# Mutating a nanobody against a Paraclostridium protein

The target is an endonuclease/exonuclease/phosphatase family protein from Paraclostridium bifermentans.

Target sequence: MQIEEIYSYVNNLRGKIIICGDFNQTNIKIKDYYDLSILFSCENIETFQPSKSRIDYIFMSKNLRPSRYKVEFINLSDHYPVIGEFII

Starting nanobody, numbered sequentially along the chain: QVQLVESGGGLVQAGGSLRLSCAASGSSTTFEFSGWYRQAPGKQRELVAAIFDNGGTMYADSVKGRFTLSRDNAKNTVYLQMNSLKPEDTAVYYCNVYGENTYWGQGTQVTVSS

Predicted complex (target, then binder):
Amino acid sequence: MQIEEIYSYVNNLRGKIIICGDFNQTNIKIKDYYDLSILFSCENIETFQPSKSRIDYIFMSKNLRPSRYKVEFINLSDHYPVIGEFII
Amino acid sequence: QVQLVESGGGLVQAGGSLRLSCAASGSSTTFEFSGWYRQAPGKQRELVAAIFDNGGTMYADSVKGRFTLSRDNAKNTVYLQMNSLKPEDTAVYYCNVYGENTYWGQGTQVTVSS
Repeated sequence: MQIEEIYSYVNNLRGKIIICGDFNQTNIKIKDYYDLSILFSCENIETFQPSKSRIDYIFMSKNLRPSRYKVEFINLSDHYPVIGEFII
Repeated sequence: QVQLVESGGGLVQAGGSLRLSCAASGSSTTFEFSGWYRQAPGKQRELVAAIFDNGGTMYADSVKGRFTLSRDNAKNTVYLQMNSLKPEDTAVYYCNVYGENTYWGQGTQVTVSS
């Protein structure tokens, strides 16, 4: 997945935007988007069990306000679900 | 490059108030957000309040209505007014600035006695 391609696409969008999913890489940043895990001090909590890494992200546009972030430790996959809550 | 200095912590009785300050010094700072986090003994660090680069704020549910975050851009300082303090607010409070680089203060102890 190409971060520059994602940024080019979303930079032309309007409204409240959430970018989320499996980025298959640690330390992903998207310019002008907030990383919920970092905001809530959860950046060291793994989302992928085999490598114990955070590779699943929730990014939000600046016109959103988050209210909660968590990782659910459910053993239904080798990835843990990530959950974000927002105030609209 | 940037130094953050927290002040205003201390010992206070439950129901009391404290005002924390976080003064930034050094190079000009561009940030995505900044604010206050706290860590009680044996617990993970948690977000208390944050201010974003567009001026919006957010608060943890446990402090809403009791704590107020404000910023003085001329002094490059962020304040946390803490009212109606409870023993469970006892923690080391850390100031944070996040952006291209991440900076943390050294922490200021807040102790709320019953």

All structures here are computed, so every effect on binding is a prediction rather than a measurement.

## 1. Binder positions 33, 52, 54 and 99

With leucine in place of Phe33, valine in place of Phe52, tryptophan in place of Asn54 and glutamate in place of Gly99, the binder is predicted to fall far below its parent, the best design so far.

In the parent, Phe33 rests on target Ile38 and Leu39, and Phe52 on target Tyr34, Leu39, Met60 and Arg65. Asn54 hydrogen-bonds to the backbone of target Lys62, and Gly99's backbone bonds to target Lys29. The mutant cannot be placed reliably, and we keep the parent.

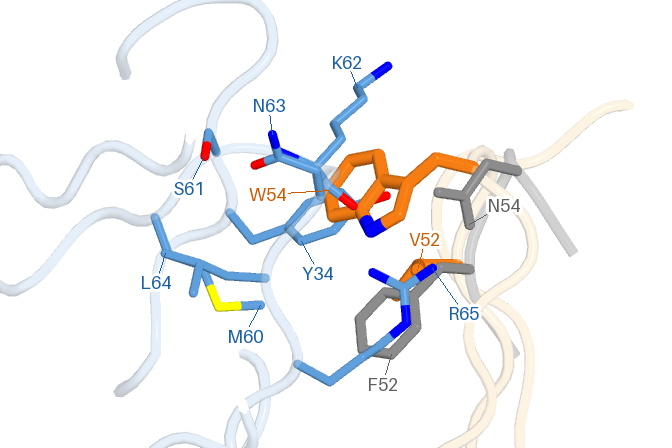
Tryptophan in place of Asn54 and valine in place of Phe52, laid onto the parent's pose near target Tyr34, Met60, Lys62 and Arg65, with old side chains gray, new ones orange and target residues blue. These views use one predicted model apiece and draw its polar contacts as dashes; a bond that most other predictions lack is treated as absent in the text.

## 2. Binder positions 50, 52, 53 and 57

This mutant has arginine in place of Ala50, leucine in place of Phe52, glutamate in place of Asp53 and alanine in place of Thr57. The predicted effect is to weaken binding greatly.

No convincing pose emerges. Ala50 grazes target Leu39, an awkward neighbor for a charge, while Asp53 hydrogen-bonds to target Tyr34 and forms a salt bridge with target Lys62. Disturbing either, or shrinking Phe52, could be responsible.

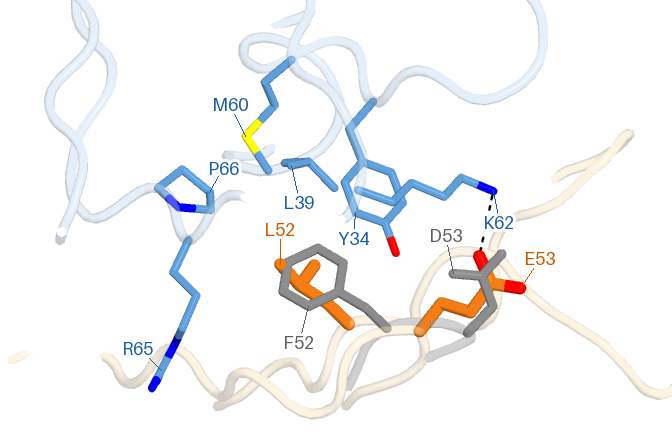
Leucine in place of Phe52 and glutamate in place of Asp53, near target Tyr34, Leu39, Met60 and Lys62.

## 3. Binder position 32

When isoleucine is introduced in place of Glu32, predicted binding declines sharply.

Glu32, in the CDR1 loop, lies against target Tyr34. Isoleucine is branched and nonpolar, and the mutant finds no dependable pose, suggesting that glutamate offers more than packing.

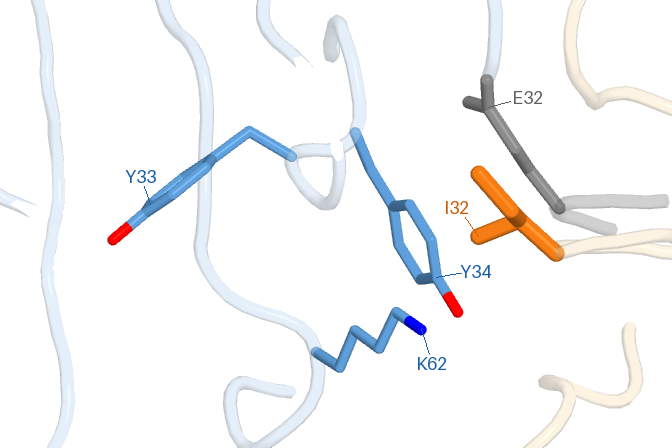
Isoleucine in place of Glu32, near target Tyr33, Tyr34 and Lys62.

## 4. Binder position 33

With leucine alone in place of Phe33, the binder is expected to badly underperform the parent.

The ring covers target Ile38 and Leu39. Leucine is also hydrophobic, yet leaves the pose uncertain, so hydrophobicity alone seems insufficient. This mutation may account for the first mutant's result.

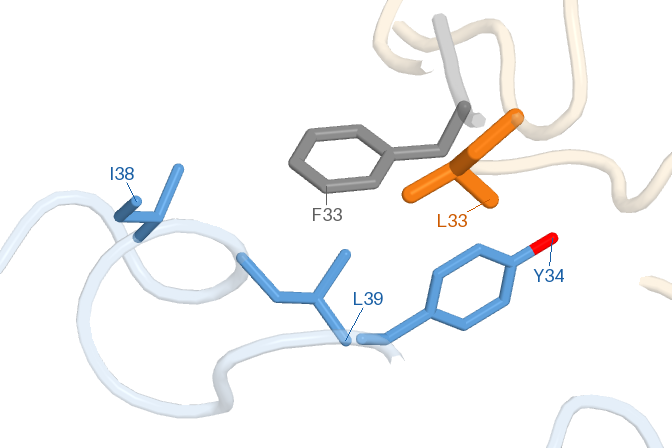
Leucine in place of Phe33, near target Tyr34, Ile38 and Leu39.

## 5. Binder positions 33 and 52

Glutamine in place of Phe33 and tyrosine in place of Phe52 together weaken predicted binding greatly.

Both original rings touch target Leu39, and both mutations bring polar groups toward this greasy surface. Burying them could be costly, but without a trustworthy pose that remains a guess.

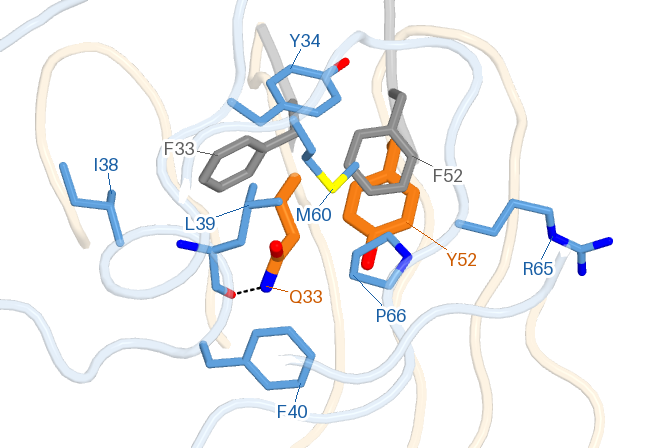
Tyrosine in place of Phe52 and glutamine in place of Phe33, near target Tyr34, Ile38, Leu39 and Met60.

## 6. Binder positions 31, 33, 58 and 102

When we introduce tyrosine in place of both Phe31 and Phe33, leucine in place of Met58 and glutamine in place of Thr102, predicted binding holds about steady.

Tyr33 keeps target Leu39 and trades Ile38 for Tyr34. Leu58 retains methionine's contacts with target Leu39 and Pro66 but loses Phe40. Gln102 only brushes the target, and Tyr31 makes no lasting contact. The combination is tolerated but not carried forward.

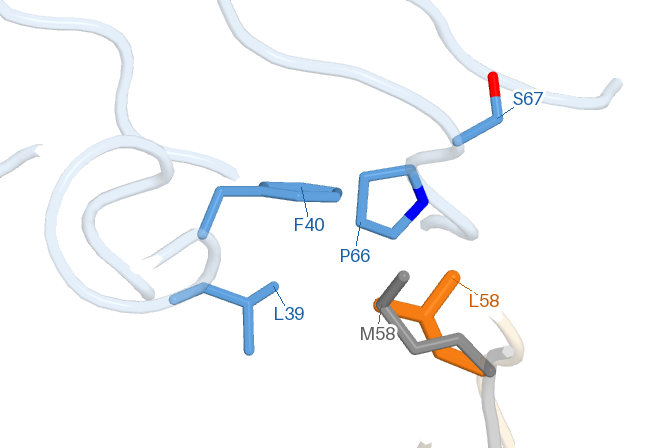
Leucine in place of Met58, near target Leu39, Phe40, Pro66 and Ser67.

## 7. Binder positions 32, 33, 56 and 99

With aspartate in place of Glu32, tyrosine in place of Phe33, serine in place of Gly56 and threonine in place of Gly99, the binder is predicted to trail the parent by far.

Its pose is unresolved. Tyr33 was tolerated in the previous mutant, so suspicion falls on shortening the acid beside target Tyr34 or replacing the flexible glycines near target Arg65 and Lys29.

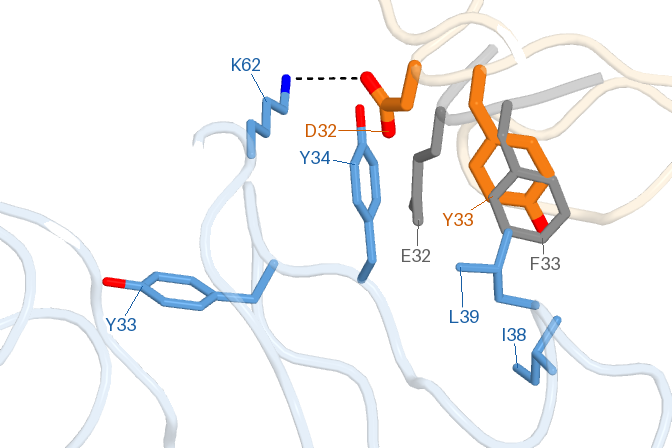
Tyrosine in place of Phe33 and aspartate in place of Glu32, near target Tyr34, Ile38, Leu39 and Lys62.

## 8. Binder position 32

The computed effect of arginine in place of Glu32 is to weaken binding severely.

The mutation reverses the charge beside target Tyr34, and no reliable pose results. Repulsion from nearby target Lys62 may contribute, but neutral isoleucine also fared poorly, which points to the loss of glutamate itself.

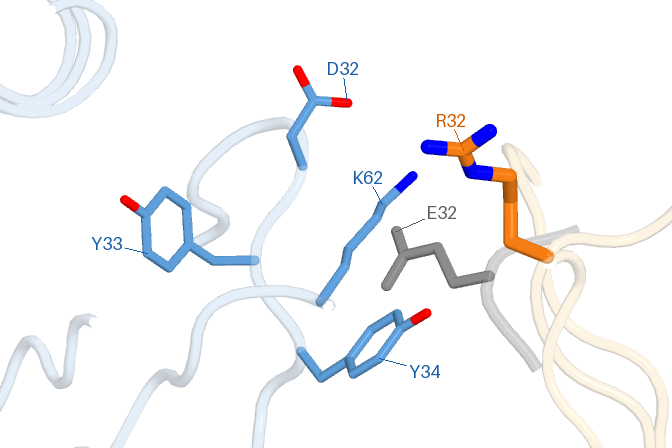
Arginine in place of Glu32, laid onto the parent's pose near target Asp32, Tyr33, Tyr34 and Lys62.

## 9. Binder positions 34, 56, 57 and 58

When we introduce threonine in place of Ser34, tyrosine in place of Gly56, isoleucine in place of Thr57 and leucine in place of Met58, predicted binding improves. This mutant becomes the parent.

Where Gly56 in CDR2 only skimmed target Arg65, Tyr56 lies against target Arg65, Pro66 and Ile87 and hydrogen-bonds to the Pro66 backbone. Leu58 sits on target Phe40 and Ser67, while Thr34 and Ile57 make no steady contact. The pose also shifts: binder Glu32 gains a salt bridge to target Lys62, and binder Arg45 a backbone hydrogen bond with target Ser41. Tyr56 is a plausible contributor, but this mutant cannot apportion credit.

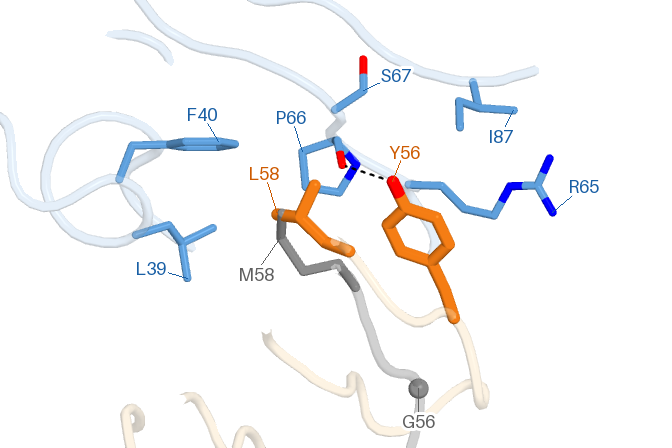
Leucine in place of Met58 and tyrosine in place of Gly56, near target Phe40, Arg65, Pro66, Ser67 and Ile87.

## 10. Binder position 50

With leucine in place of Ala50, the binder is predicted to outbind the parent, and we carry it forward.

Alanine no longer reaches the target in the shifted pose, whereas leucine just touches target Leu39. Binder Asp61 also gains contact with target Arg68. Leucine may fill a hydrophobic gap, though so light a touch explains the gain only partly.

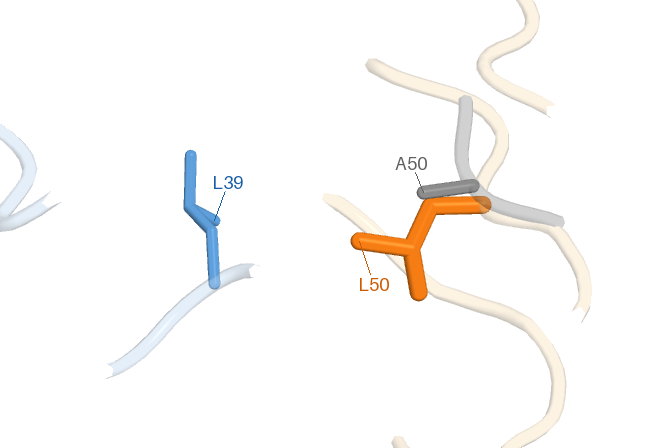
Leucine in place of Ala50, beside target Leu39.

## 11. Binder positions 32, 33, 50 and 56

Serine in place of Glu32, leucine in place of Phe33, isoleucine in place of Leu50 and threonine in place of Tyr56 together weaken predicted binding greatly.

Ser32 loses glutamate's hydrogen bond to target Tyr34 and its salt bridge to target Lys62. Leu33 lets go of target Leu39, and Thr56 has no stable contact. Ile50 packs more fully on Leu39, apparently too little compensation.

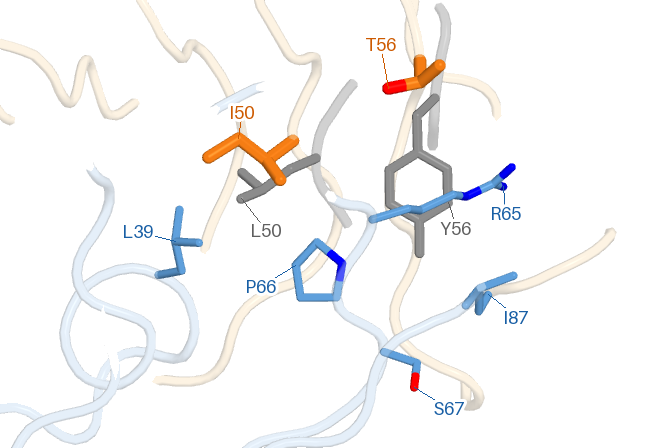
Threonine in place of Tyr56 and isoleucine in place of Leu50, near target Leu39, Arg65, Pro66 and Ile87.

## 12. Binder positions 33 and 50

When we introduce tryptophan in place of Phe33 and tyrosine in place of Leu50, predicted binding declines steeply.

Trp33 keeps target Tyr34 but exchanges Leu39 for Met60, while Tyr50 settles on target Leu39. Binder Phe52 comes off target Tyr34. The larger rings may crowd this patch, though their effects cannot be separated.

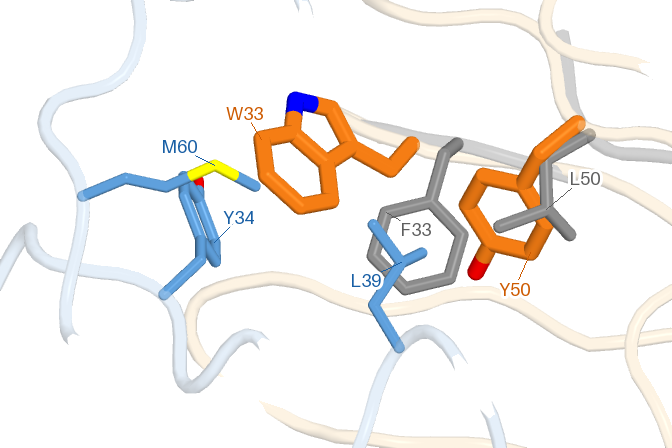
Tryptophan in place of Phe33 and tyrosine in place of Leu50, near target Tyr34, Leu39 and Met60.

## 13. Binder positions 32, 50, 56 and 59

With tyrosine in place of Glu32, serine in place of Leu50, glutamine in place of Tyr56 and leucine in place of Tyr59, the binder is expected to underperform the parent by a wide margin.

Tyr32 packs on target Tyr34, Met60 and Lys62 but cannot form a salt bridge. Ser50 no longer reaches target Leu39, and Gln56 hydrogen-bonds to target Arg65 while giving up Pro66. The pose moves, and binder Arg45 loses its bonds to target Ser41 and Glu43. New contacts seem not to repay those displaced.

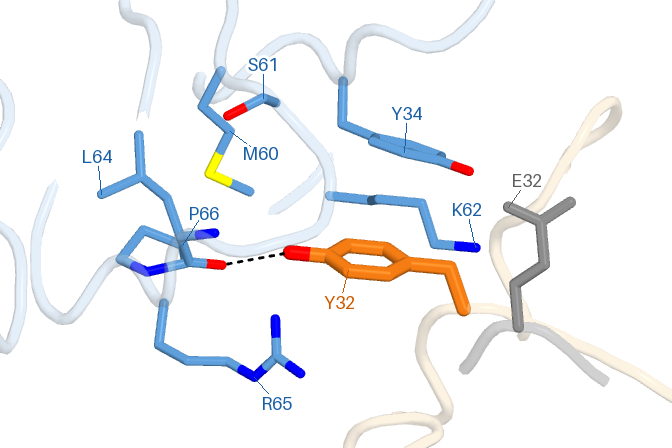
Tyrosine in place of Glu32, near target Tyr34, Met60, Lys62 and Leu64.

## 14. Binder positions 32 and 54

The predicted effect of tryptophan in place of Glu32 and glutamine in place of Asn54 is to weaken binding.

Trp32 rests against target Tyr34 and Lys62, replacing glutamate's polar bonds with packing, and Gln54 loses asparagine's faint contact with Lys62. The result again suggests a preference for glutamate, although the mutations are not tested separately.

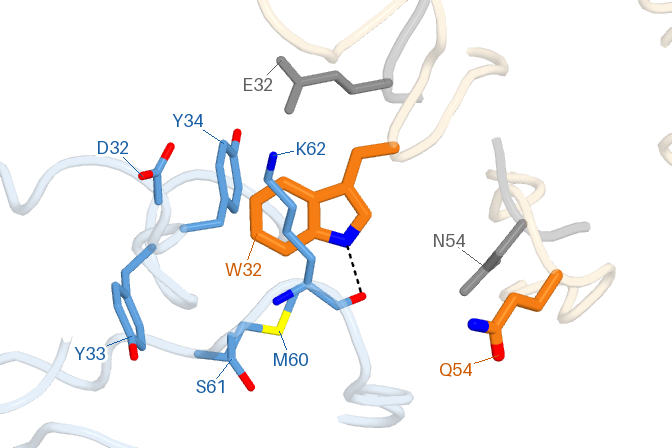
Tryptophan in place of Glu32 and glutamine in place of Asn54, near target Tyr34, Met60 and Lys62.

## 15. Binder positions 58 and 98

When we introduce serine in place of Leu58 and phenylalanine in place of Tyr98, predicted binding drops sharply.

The parent's Leu58 covers target Phe40, Pro66 and Ser67, a largely nonpolar surface that small, polar serine would probably leave bare. Tyr98, in CDR3, lightly touches target Tyr34, and the mutation removes its hydroxyl. Either could matter, and there is no credible pose to inspect.

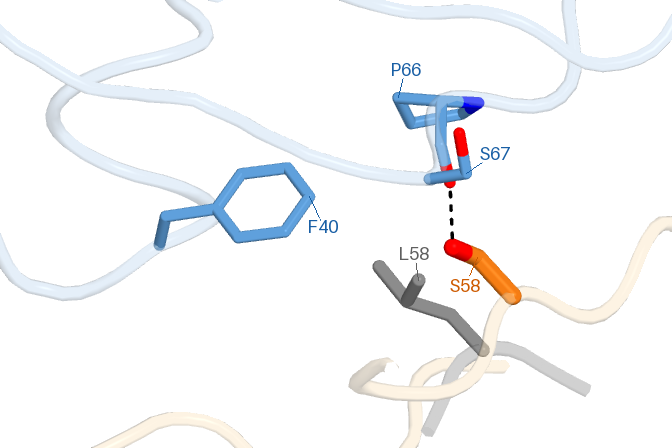
Serine in place of Leu58, near target Phe40, Pro66 and Ser67.

## 16. Binder positions 31 and 33

With tyrosine in place of Phe31 and isoleucine in place of Phe33, the binder is predicted to outbind the parent and takes its place.

Phe31 had no lasting contact, but Tyr31 packs on target Lys62 and makes a backbone hydrogen bond with target Tyr34. Ile33 preserves the ring's packing on target Tyr34 and Leu39, and binder Tyr98 gains a hydrogen bond to the backbone of target Asp35. Leucine at 33 fared poorly in earlier parents, and Tyr31 made no steady contact in mutant 6, so both shape and context probably matter. Neither mutation can claim the gain alone.

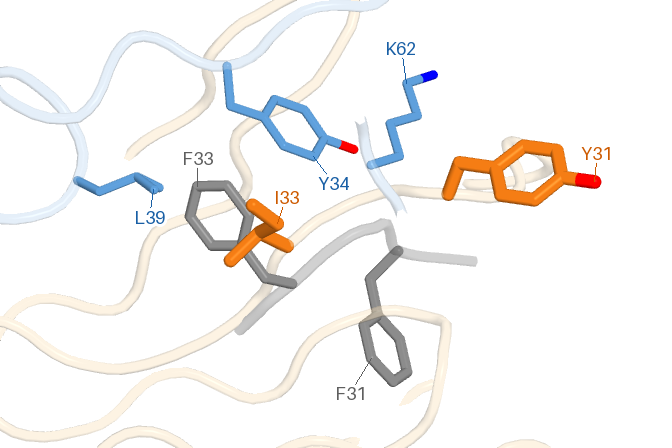
Isoleucine in place of Phe33 and tyrosine in place of Phe31, near target Tyr34, Leu39 and Lys62.

## 17. Binder position 56

Putting glycine back in place of Tyr56 weakens predicted binding.

The packing on target Arg65, Pro66 and Ile87 and the hydrogen bond to the Pro66 backbone give way to a glancing touch on Arg65. This reversion isolates the tyrosine and supports its contribution to mutant 9.

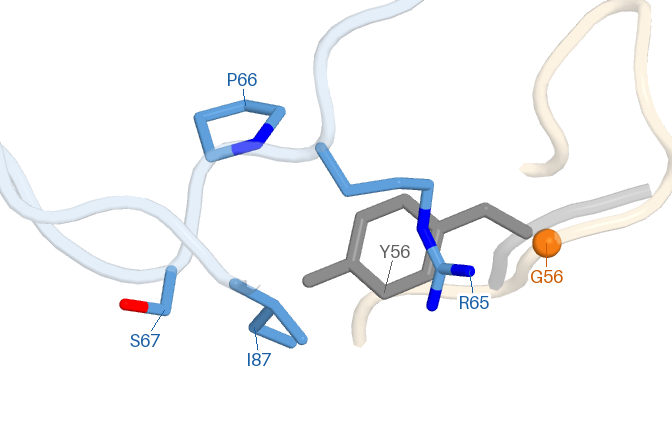
Glycine in place of Tyr56, near target Arg65, Pro66 and Ile87.

## 18. Binder positions 56 and 98

When we introduce methionine in place of Tyr56 and glycine in place of Tyr98, predicted binding declines greatly.

Met56 keeps target Arg65 and Pro66 but loses Ile87 and the hydrogen bond. Gly98 gives up packing on target Tyr34, Ile38 and Leu39 and the bond to Asp35, and binder Ile33 slips off Leu39. The drop exceeds that from glycine at 56, suggesting that Tyr98 matters too.

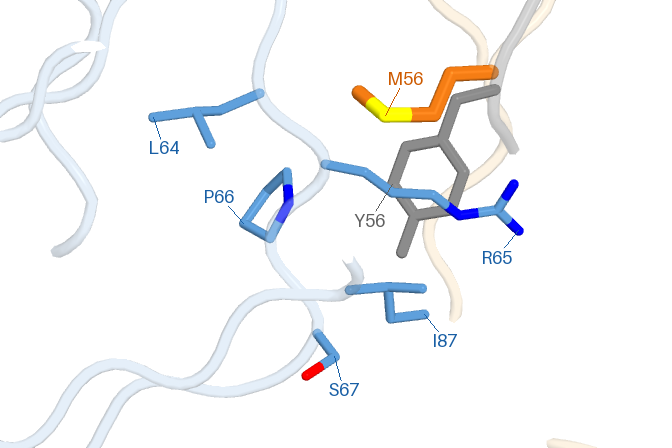
Methionine in place of Tyr56, near target Arg65, Pro66 and Ile87.

## The best design and what the target wants

Mutant 16 is the best overall, with a confidently modeled interface and far better predicted binding than the start. It carries Tyr31, Ile33, Thr34, Leu50, Tyr56, Ile57 and Leu58.

Final sequence: QVQLVESGGGLVQAGGSLRLSCAASGSSTTYEITGWYRQAPGKQRELVALIFDNGYILYADSVKGRFTLSRDNAKNTVYLQMNSLKPEDTAVYYCNVYGENTYWGQGTQVTVSS

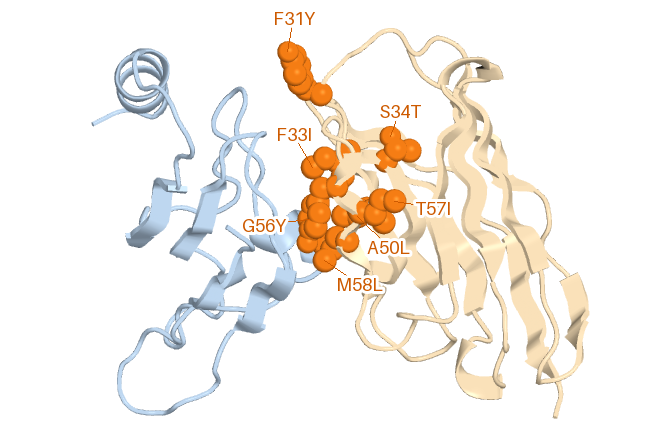
The final complex, with the target pale blue, the binder pale orange and side chains that differ from the start as orange spheres.

The predictions favor a fitted hydrophobic surface around target Tyr34, Ile38, Leu39 and Phe40, supplied by binder Ile33, Leu47, Leu50, Phe52, Leu58 and Tyr98. They also favor tyrosine at binder position 56, where it both covers target Arg65, Pro66 and Ile87 and bonds to the backbone.

Polar bonds complete the modeled interface. Binder Tyr31 bonds through its backbone with target Tyr34, and Tyr98 reaches the backbone of target Asp35. In the framework, Tyr37 bonds to the backbone of target Leu39, and Arg45 engages target Ser41 and Glu43.

The predictions argue for keeping binder Glu32, since every mutant replacing it ranks lower, even though it is not among the final design's main contacts. They also argue against leucine at 33 and glycine at 56. With less certainty, because the mutations come in groups, they disfavor paired large rings at 33 and 50, charged or small polar side chains at 50, serine at 58, and replacing Phe52 or Tyr98.